Client: How does a binder grip a surface where arginines and lysines surround a small hydrophobic patch on a helix? That is the problem posed by this site on a DNA-binding transcriptional regulator of the ArsR family, from Novosphingobium.

The target sequence: MMTRSATGTEDIADLFRVIGHPSRMGILLALVAGEHGVGALEQETAIGQPALSQQLAILRKAELVETRREAKQVFYSLNPATLHLARETIEKLCSGADDKDSIEERAVTSGPVGAAMFARVQPRR

The starting minibinder, 79 residues long: HFNFNFNFTEEQEKRIEEYKEELAKKLRKQEGEEEGYSEEELEELAEEIIEIFFDSQYEELDPEELMESLKKFIESIPQ

Consultant: Every structure and binding outcome here is computed, not measured. The binder's second helix lays Leu45, Ile49 and Ile52 across the patch around target Ala57. Its Glu44, Glu48 and Asp55 form salt bridges with target Lys61, Arg60 and Arg69, respectively, while Phe73 in the third helix rests against target Gln49, Pro50 and Ser53. Residues are the binder's unless I say target, and each round is compared with the best design so far, the reference.

Client: Do Glu33Arg, Glu41Lys, Glu59Leu and Phe73Tyr together weaken binding?

Consultant: Yes, predicted binding is far weaker. The variant has no reliable placement, so its contacts are unknown. Removing three acids and adding two bases plausibly suits a positive site poorly, and tyrosine adds a hydroxyl to the ring beside target Pro50, but no single substitution can be blamed.

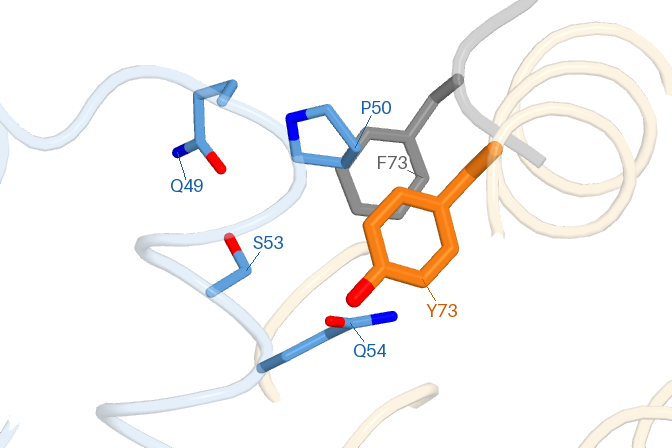
Phe73Tyr beside target Gln49, Pro50, Ser53 and Gln54, with the old side chain gray, the new one orange and target residues blue. The close-ups each come from a single predicted structure, whose polar contacts are dashed; the discussion ignores those that don't recur across predictions.

Client: Is the variant with Asn3Trp, Gln30Thr, Phe53His and Asp55Gln worth pursuing?

Consultant: No, it is predicted to bind worse. Thr30 loses the first helix's hydrogen bond to target Gln54. Gln55 still touches target Val74, but gives up the salt bridge to target Arg69. Either loss may matter, while positions 3 and 53 make little or no contact before or after.

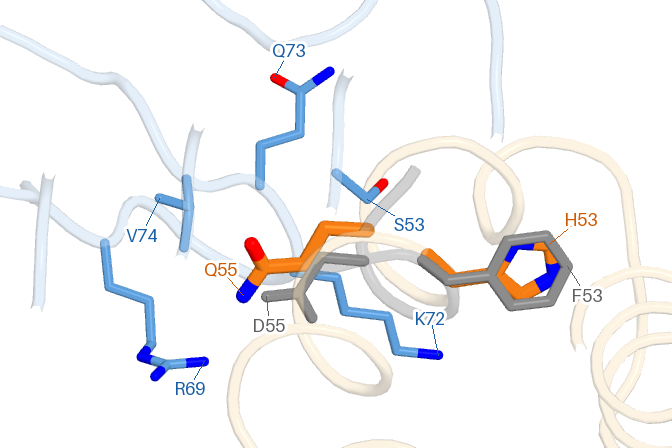
Asp55Gln and Phe53His with target Ser53, Arg69 and Val74.

Client: Can you tell me whether Glu44Ile with Asp55Ala damages the interface?

Consultant: Yes, modelled binding likely suffers. Ile44 leaves target Lys61, and Ala55 keeps only the contact with target Val74. Glu41 and Glu51 take over the salt bridges to target Lys61 and Arg69, but apparently do not fully compensate.

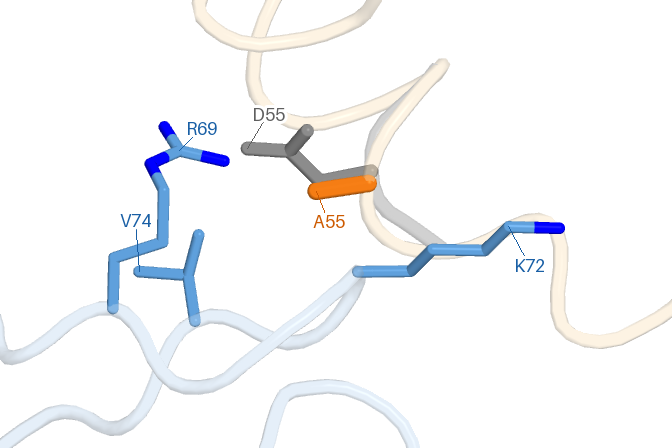
Asp55Ala with target Arg69, Lys72 and Val74.

Client: Would Ile49Gln outcompete the reference for the target?

Consultant: No, it would be expected to lose. Isoleucine sits against target Ser53, Gln54 and Ala57. Glutamine gains a hydrogen bond to the backbone of target Pro50 but leaves target Ala57, and the binder's third helix loses some packing. A new salt bridge from Glu60 to target Lys72 does not rescue it. I infer that the polar gains are worth less than the lost fit.

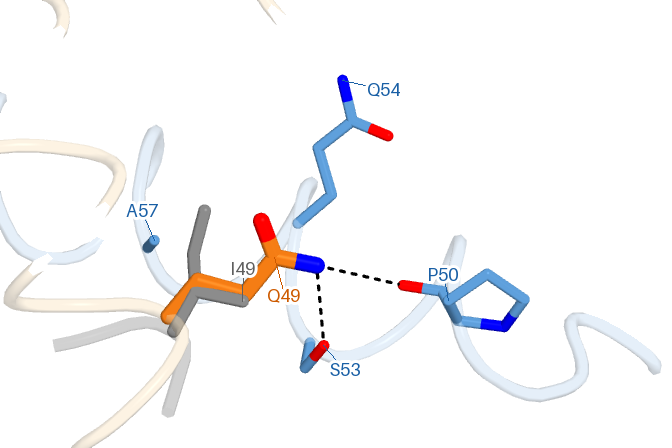
Ile49Gln with target Pro50, Ser53, Gln54 and Ala57.

Client: True or false: combining Leu27Val, Leu45Gly, Asp55Asn and Tyr58Ile would outperform the reference.

Consultant: False, it is predicted to do far worse, with no dependable binding arrangement. Glycine removes the side chain covering target Ala57 and Ile58 and may destabilize the second helix. The charge facing target Arg69 and the ring against target Lys72 also go, so the cause stays unresolved.

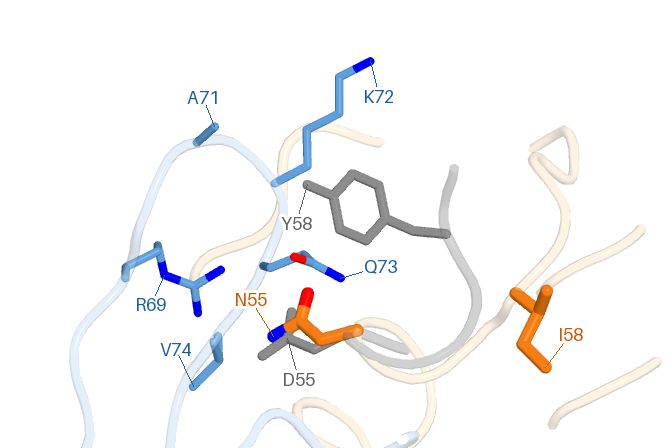
Asp55Asn and Tyr58Ile, laid onto the reference's pose, with target Arg69, Lys72 and Val74.

Client: Do Leu27Val, Glu41Tyr, Glu48Arg and Phe73Met weaken binding?

Consultant: Yes, greatly, in the prediction. Arg48 puts a positive charge beside target Arg60, where glutamate makes a salt bridge, so repulsion is a likely contributor. Met73 also keeps only target Pro50 among the ring's partners. Tyr41 does settle against target Lys61, and Val27 remains marginal.

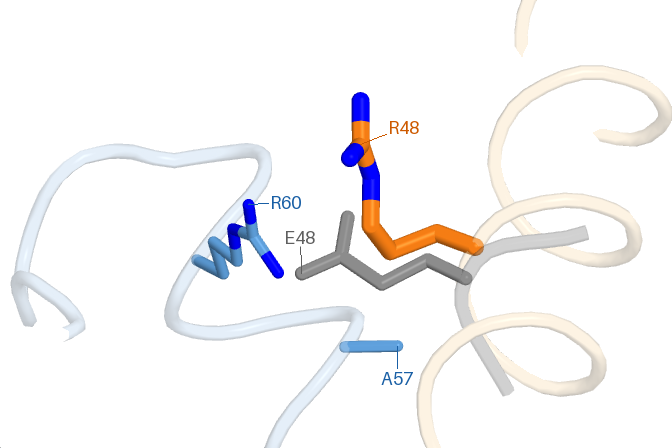
Glu48Arg with target Ala57 and Arg60.

Client: Is Ser56Gln with Tyr58Arg worth pursuing?

Consultant: Not for binding, which is predicted to be about unchanged. Gln56 meets target Val38 as serine does. Arg58 only grazes target Lys72, where tyrosine packs, while Tyr37 gains a hydrogen bond to target Arg17. These shifts may offset each other. The starting design remains the reference.

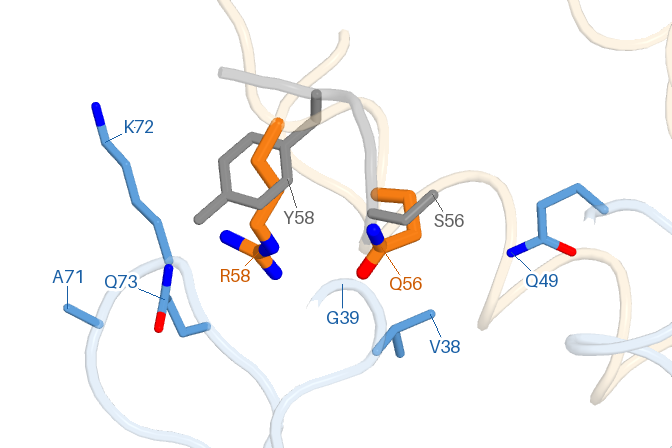
Ser56Gln and Tyr58Arg with target Val38, Lys72 and their neighbors.

Client: Would Gly32Gln, Glu41Lys, Leu45Tyr and Glu48Asp damage the interface?

Consultant: Yes, computed binding suffers badly, and the contacts do not clearly explain why. Tyr45 keeps leucine's partners and adds target Lys61, while Asp48 leaves target Ala57 but still pairs with target Arg60. Gln32 makes no lasting contact. Extra bulk at 45, or the charge of Lys41 near target Lys61, could be responsible.

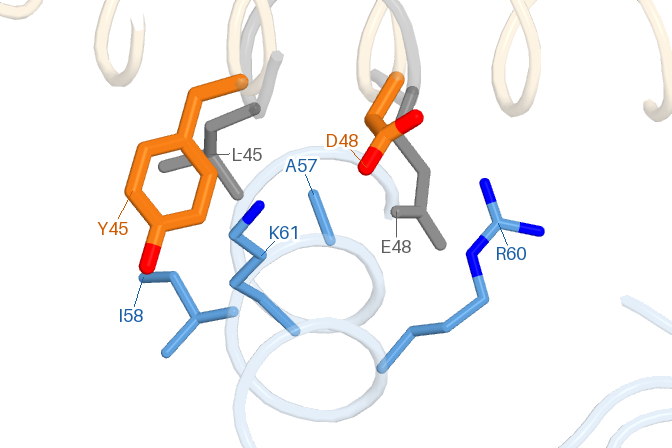
Leu45Tyr and Glu48Asp with target Ala57, Ile58, Arg60 and Lys61.

Client: Would Ile52Leu outcompete the reference?

Consultant: No, it is predicted to lose by a wide margin. Ile52 nestles among target Ser53, Leu56, Ala57 and Tyr76, whereas the leucine variant cannot be placed with confidence. The two side chains have the same atoms and differ in where they branch, which suggests that this central spot demands a particular shape as well as hydrophobicity.

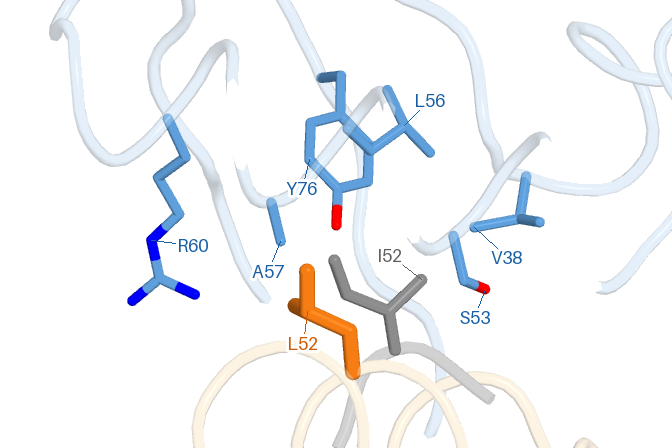
Ile52Leu with target Ser53, Leu56, Ala57 and Tyr76.

Client: True or false: Phe54Leu would outperform the reference.

Consultant: True, it is predicted to bind better and becomes the reference. Neither side chain at this second-helix position steadily touches the target. Elsewhere, Glu59 gains packing and a hydrogen bond with target Gln73, while Gln30 loses its bond to target Gln54 and Ser76 its packing on target Pro50. The benefit seems indirect, perhaps through how the binder's helices sit together.

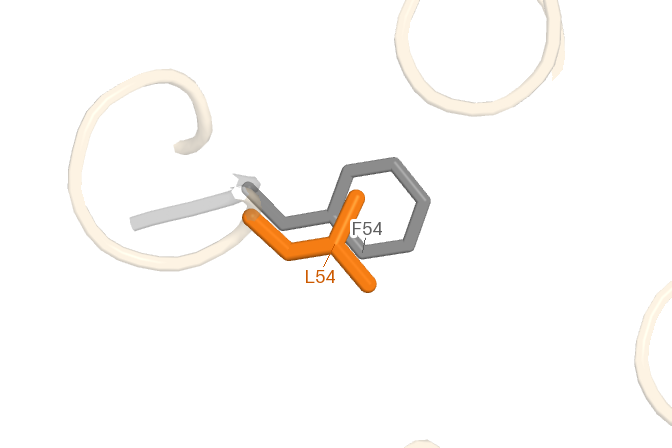
Phe54Leu, with no target residue close enough to be drawn.

Client: Does adding Glu31Tyr and Phe53Tyr weaken binding?

Consultant: No, it strengthens predicted binding, and both carry forward. Glu31 has no steady partner, but Tyr31 reaches from the first helix to hydrogen-bond with target Gln54 and Gln55 and lie against target Ile58. That mixed surface plausibly suits a ring bearing a hydroxyl. Tyr53 firms up a glancing contact with target Gln49, and Glu35 gains a salt bridge to target Arg17. The credit cannot be divided between the substitutions.

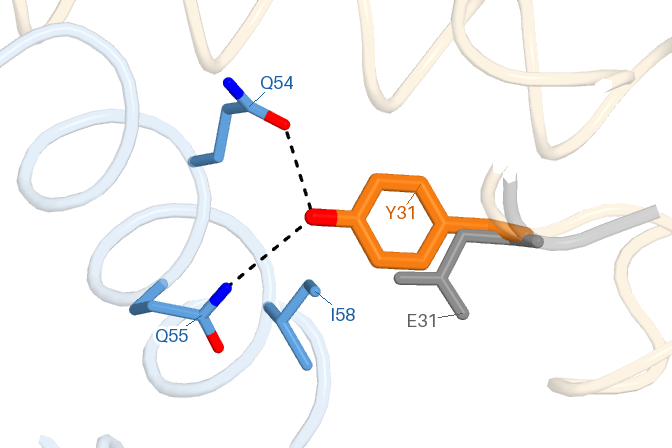
Glu31Tyr with target Gln54, Gln55 and Ile58.

Client: Is a variant with Phe4Tyr, Leu45Ala, Glu48Asp and Glu51Leu worth pursuing?

Consultant: No, its predicted binding is far worse. Ala45 no longer reaches target Ala57 and Ile58, and Leu51 cannot keep glutamate's salt bridge to target Arg60, although Asp48 retains its own. Tyr31 also loses its hydrogen bonds, and Tyr4 stays out of contact. Uncovering the hydrophobic patch is probably part of the cost.

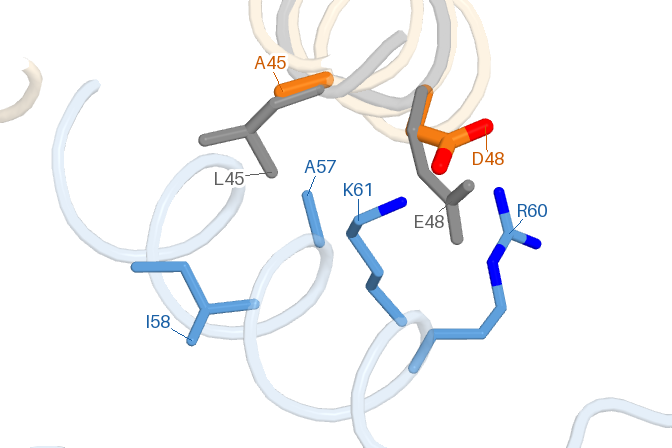
Glu48Asp and Leu45Ala with target Ala57, Ile58, Arg60 and Lys61.

Client: Can you tell me whether Glu35Gln, Glu41Asn, Glu51Lys and Ser76Val harm the interface?

Consultant: Yes, binding is expected to suffer. Gln35 forfeits salt bridges with target Arg17 and Arg24, Asn41 leaves target Lys61, and Lys51 loses the pairing with target Arg60. Val76 touches target Pro50 as serine does. The pattern suggests that the acids around the rim matter collectively.

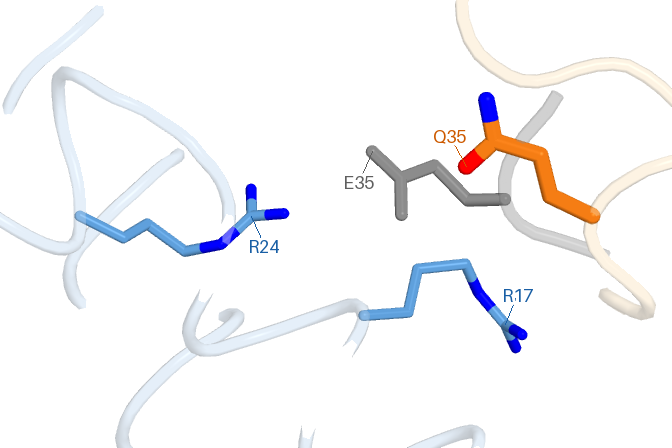
Glu35Gln with target Arg17 and Arg24.

Client: Would Glu41Asp with Ile49Thr outcompete the reference?

Consultant: Plausibly not; they look evenly matched in the prediction, so the reference stays. Asp41 adds a salt bridge to target Lys61. Thr49, branched like isoleucine but smaller, keeps target Ser53 and Gln54 while losing target Ala57, and Tyr31 drops its hydrogen bond to target Gln54. Gains and losses may cancel, or each may be small.

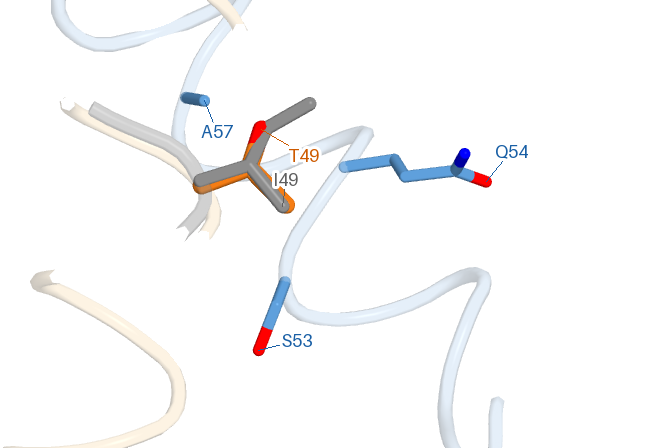
Ile49Thr with target Ser53, Gln54 and Ala57.

Client: True or false: Gln30Lys, Glu48Asp, Asp55Gly and Ser76Leu together would outperform the reference.

Consultant: True, modelled binding improves, and all four enter the reference. Their own contacts hardly explain it. Lys30 has no steady partner, Asp48 keeps target Arg60 but leaves target Ala57, Gly55 surrenders the salt bridge to target Arg69, and Leu76 stays on target Pro50. Leucine may suit that proline's nonpolar ring better than serine. Gains elsewhere may also help: Phe4 meets target Arg69, Tyr31 packs against target Gln54, and Tyr37 hydrogen-bonds to target Arg17. Glu48Asp and the loss of Asp55 also occur in losing rounds, so a group's result is no verdict on each member.

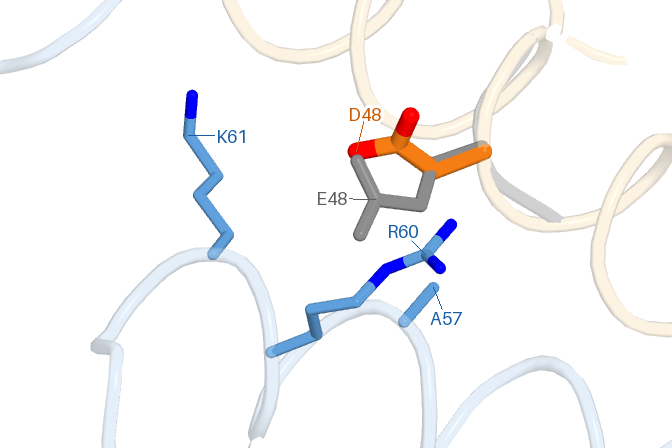
Glu48Asp with target Ala57, Arg60 and Lys61.

Client: Do Tyr58Leu and Phe73Leu weaken binding?

Consultant: Yes, the predicted loss is large. Leu58 loses target Lys72, and Leu73 keeps target Gln49 and Pro50 but not Ser53. Packing by Phe4 and Glu59 also diminishes, although Glu51 gains a salt bridge to target Arg69. Leucine seems to lack the reach and flat face of at least one of these rings.

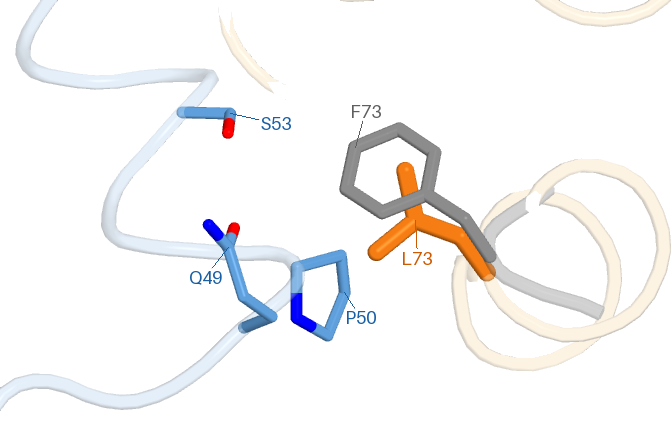
Phe73Leu with target Gln49, Pro50 and Ser53.

Client: Is Glu41Asp alone worth pursuing?

Consultant: No, it is predicted to bind worse. Aspartate adds a salt bridge to the existing contact with target Lys61, and Lys30 gains a hydrogen bond to target Gln54. However, Glu35 and Tyr37 lose their polar links to target Arg17, and Tyr31 its packing on target Gln54. The shorter acid may secure its partner by shifting the binder away from others.

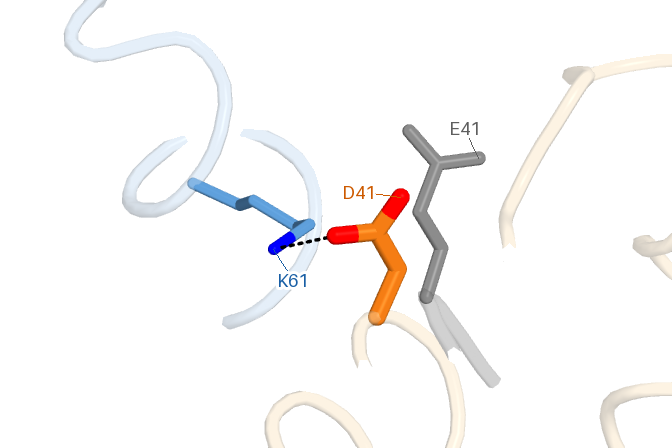
Glu41Asp with target Lys61.

Client: Which design comes out best overall?

Consultant: The one carrying Gln30Lys, Glu31Tyr, Glu48Asp, Phe53Tyr, Phe54Leu, Asp55Gly and Ser76Leu. It is predicted to bind far better than the start, with a confidently modelled interface.

Its sequence: HFNFNFNFTEEQEKRIEEYKEELAKKLRKKYGEEEGYSEEELEELAEDIIEIYLGSQYEELDPEELMESLKKFIELIPQ

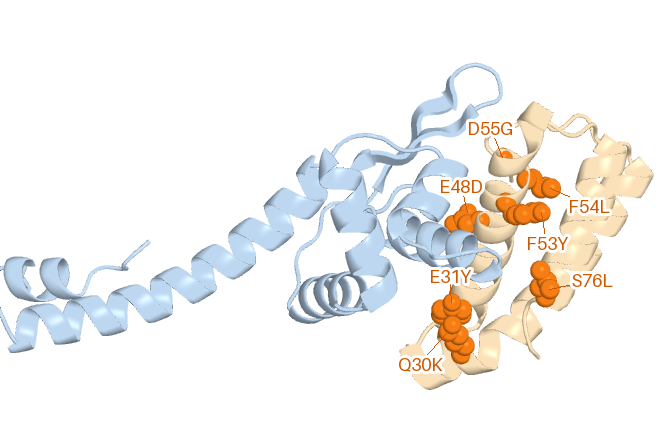
The whole final complex, with the target pale blue, the binder pale orange and side chains that differ from the start as orange spheres.

Client: So what does this target want from a binder?

Consultant: The predictions favor a closely fitted hydrophobic center: isoleucine at 52 against target Leu56 and Tyr76, leucine at 45 over target Ala57 and Ile58, and a compact branched side chain at 49. Around it they favor aromatic rings, with Tyr31 at target Gln54 and Gln55, Tyr53 at target Gln49 and Phe73 at target Pro50. Tyr58 covers target Lys72, though arginine is tolerated there in one pairing. At the rim they favor acids: Glu35 for target Arg17 and Arg24, Glu41 and Glu44 for target Lys61, and Asp48 and Glu51 for target Arg60. The acid at 55 can be spared in the final setting, and leucine is preferred to phenylalanine at 54, outside the interface.

Single substitutions argue against leucine at 52, glutamine at 49 and, in the final design, aspartate at 41. With less certainty, since they come in groups, the predictions also disfavor positive charge at 41, 48 or 51, much smaller or larger residues at 45, and replacing Phe73. They favor a new hydrogen bond or salt bridge only when it costs little of the surrounding fit.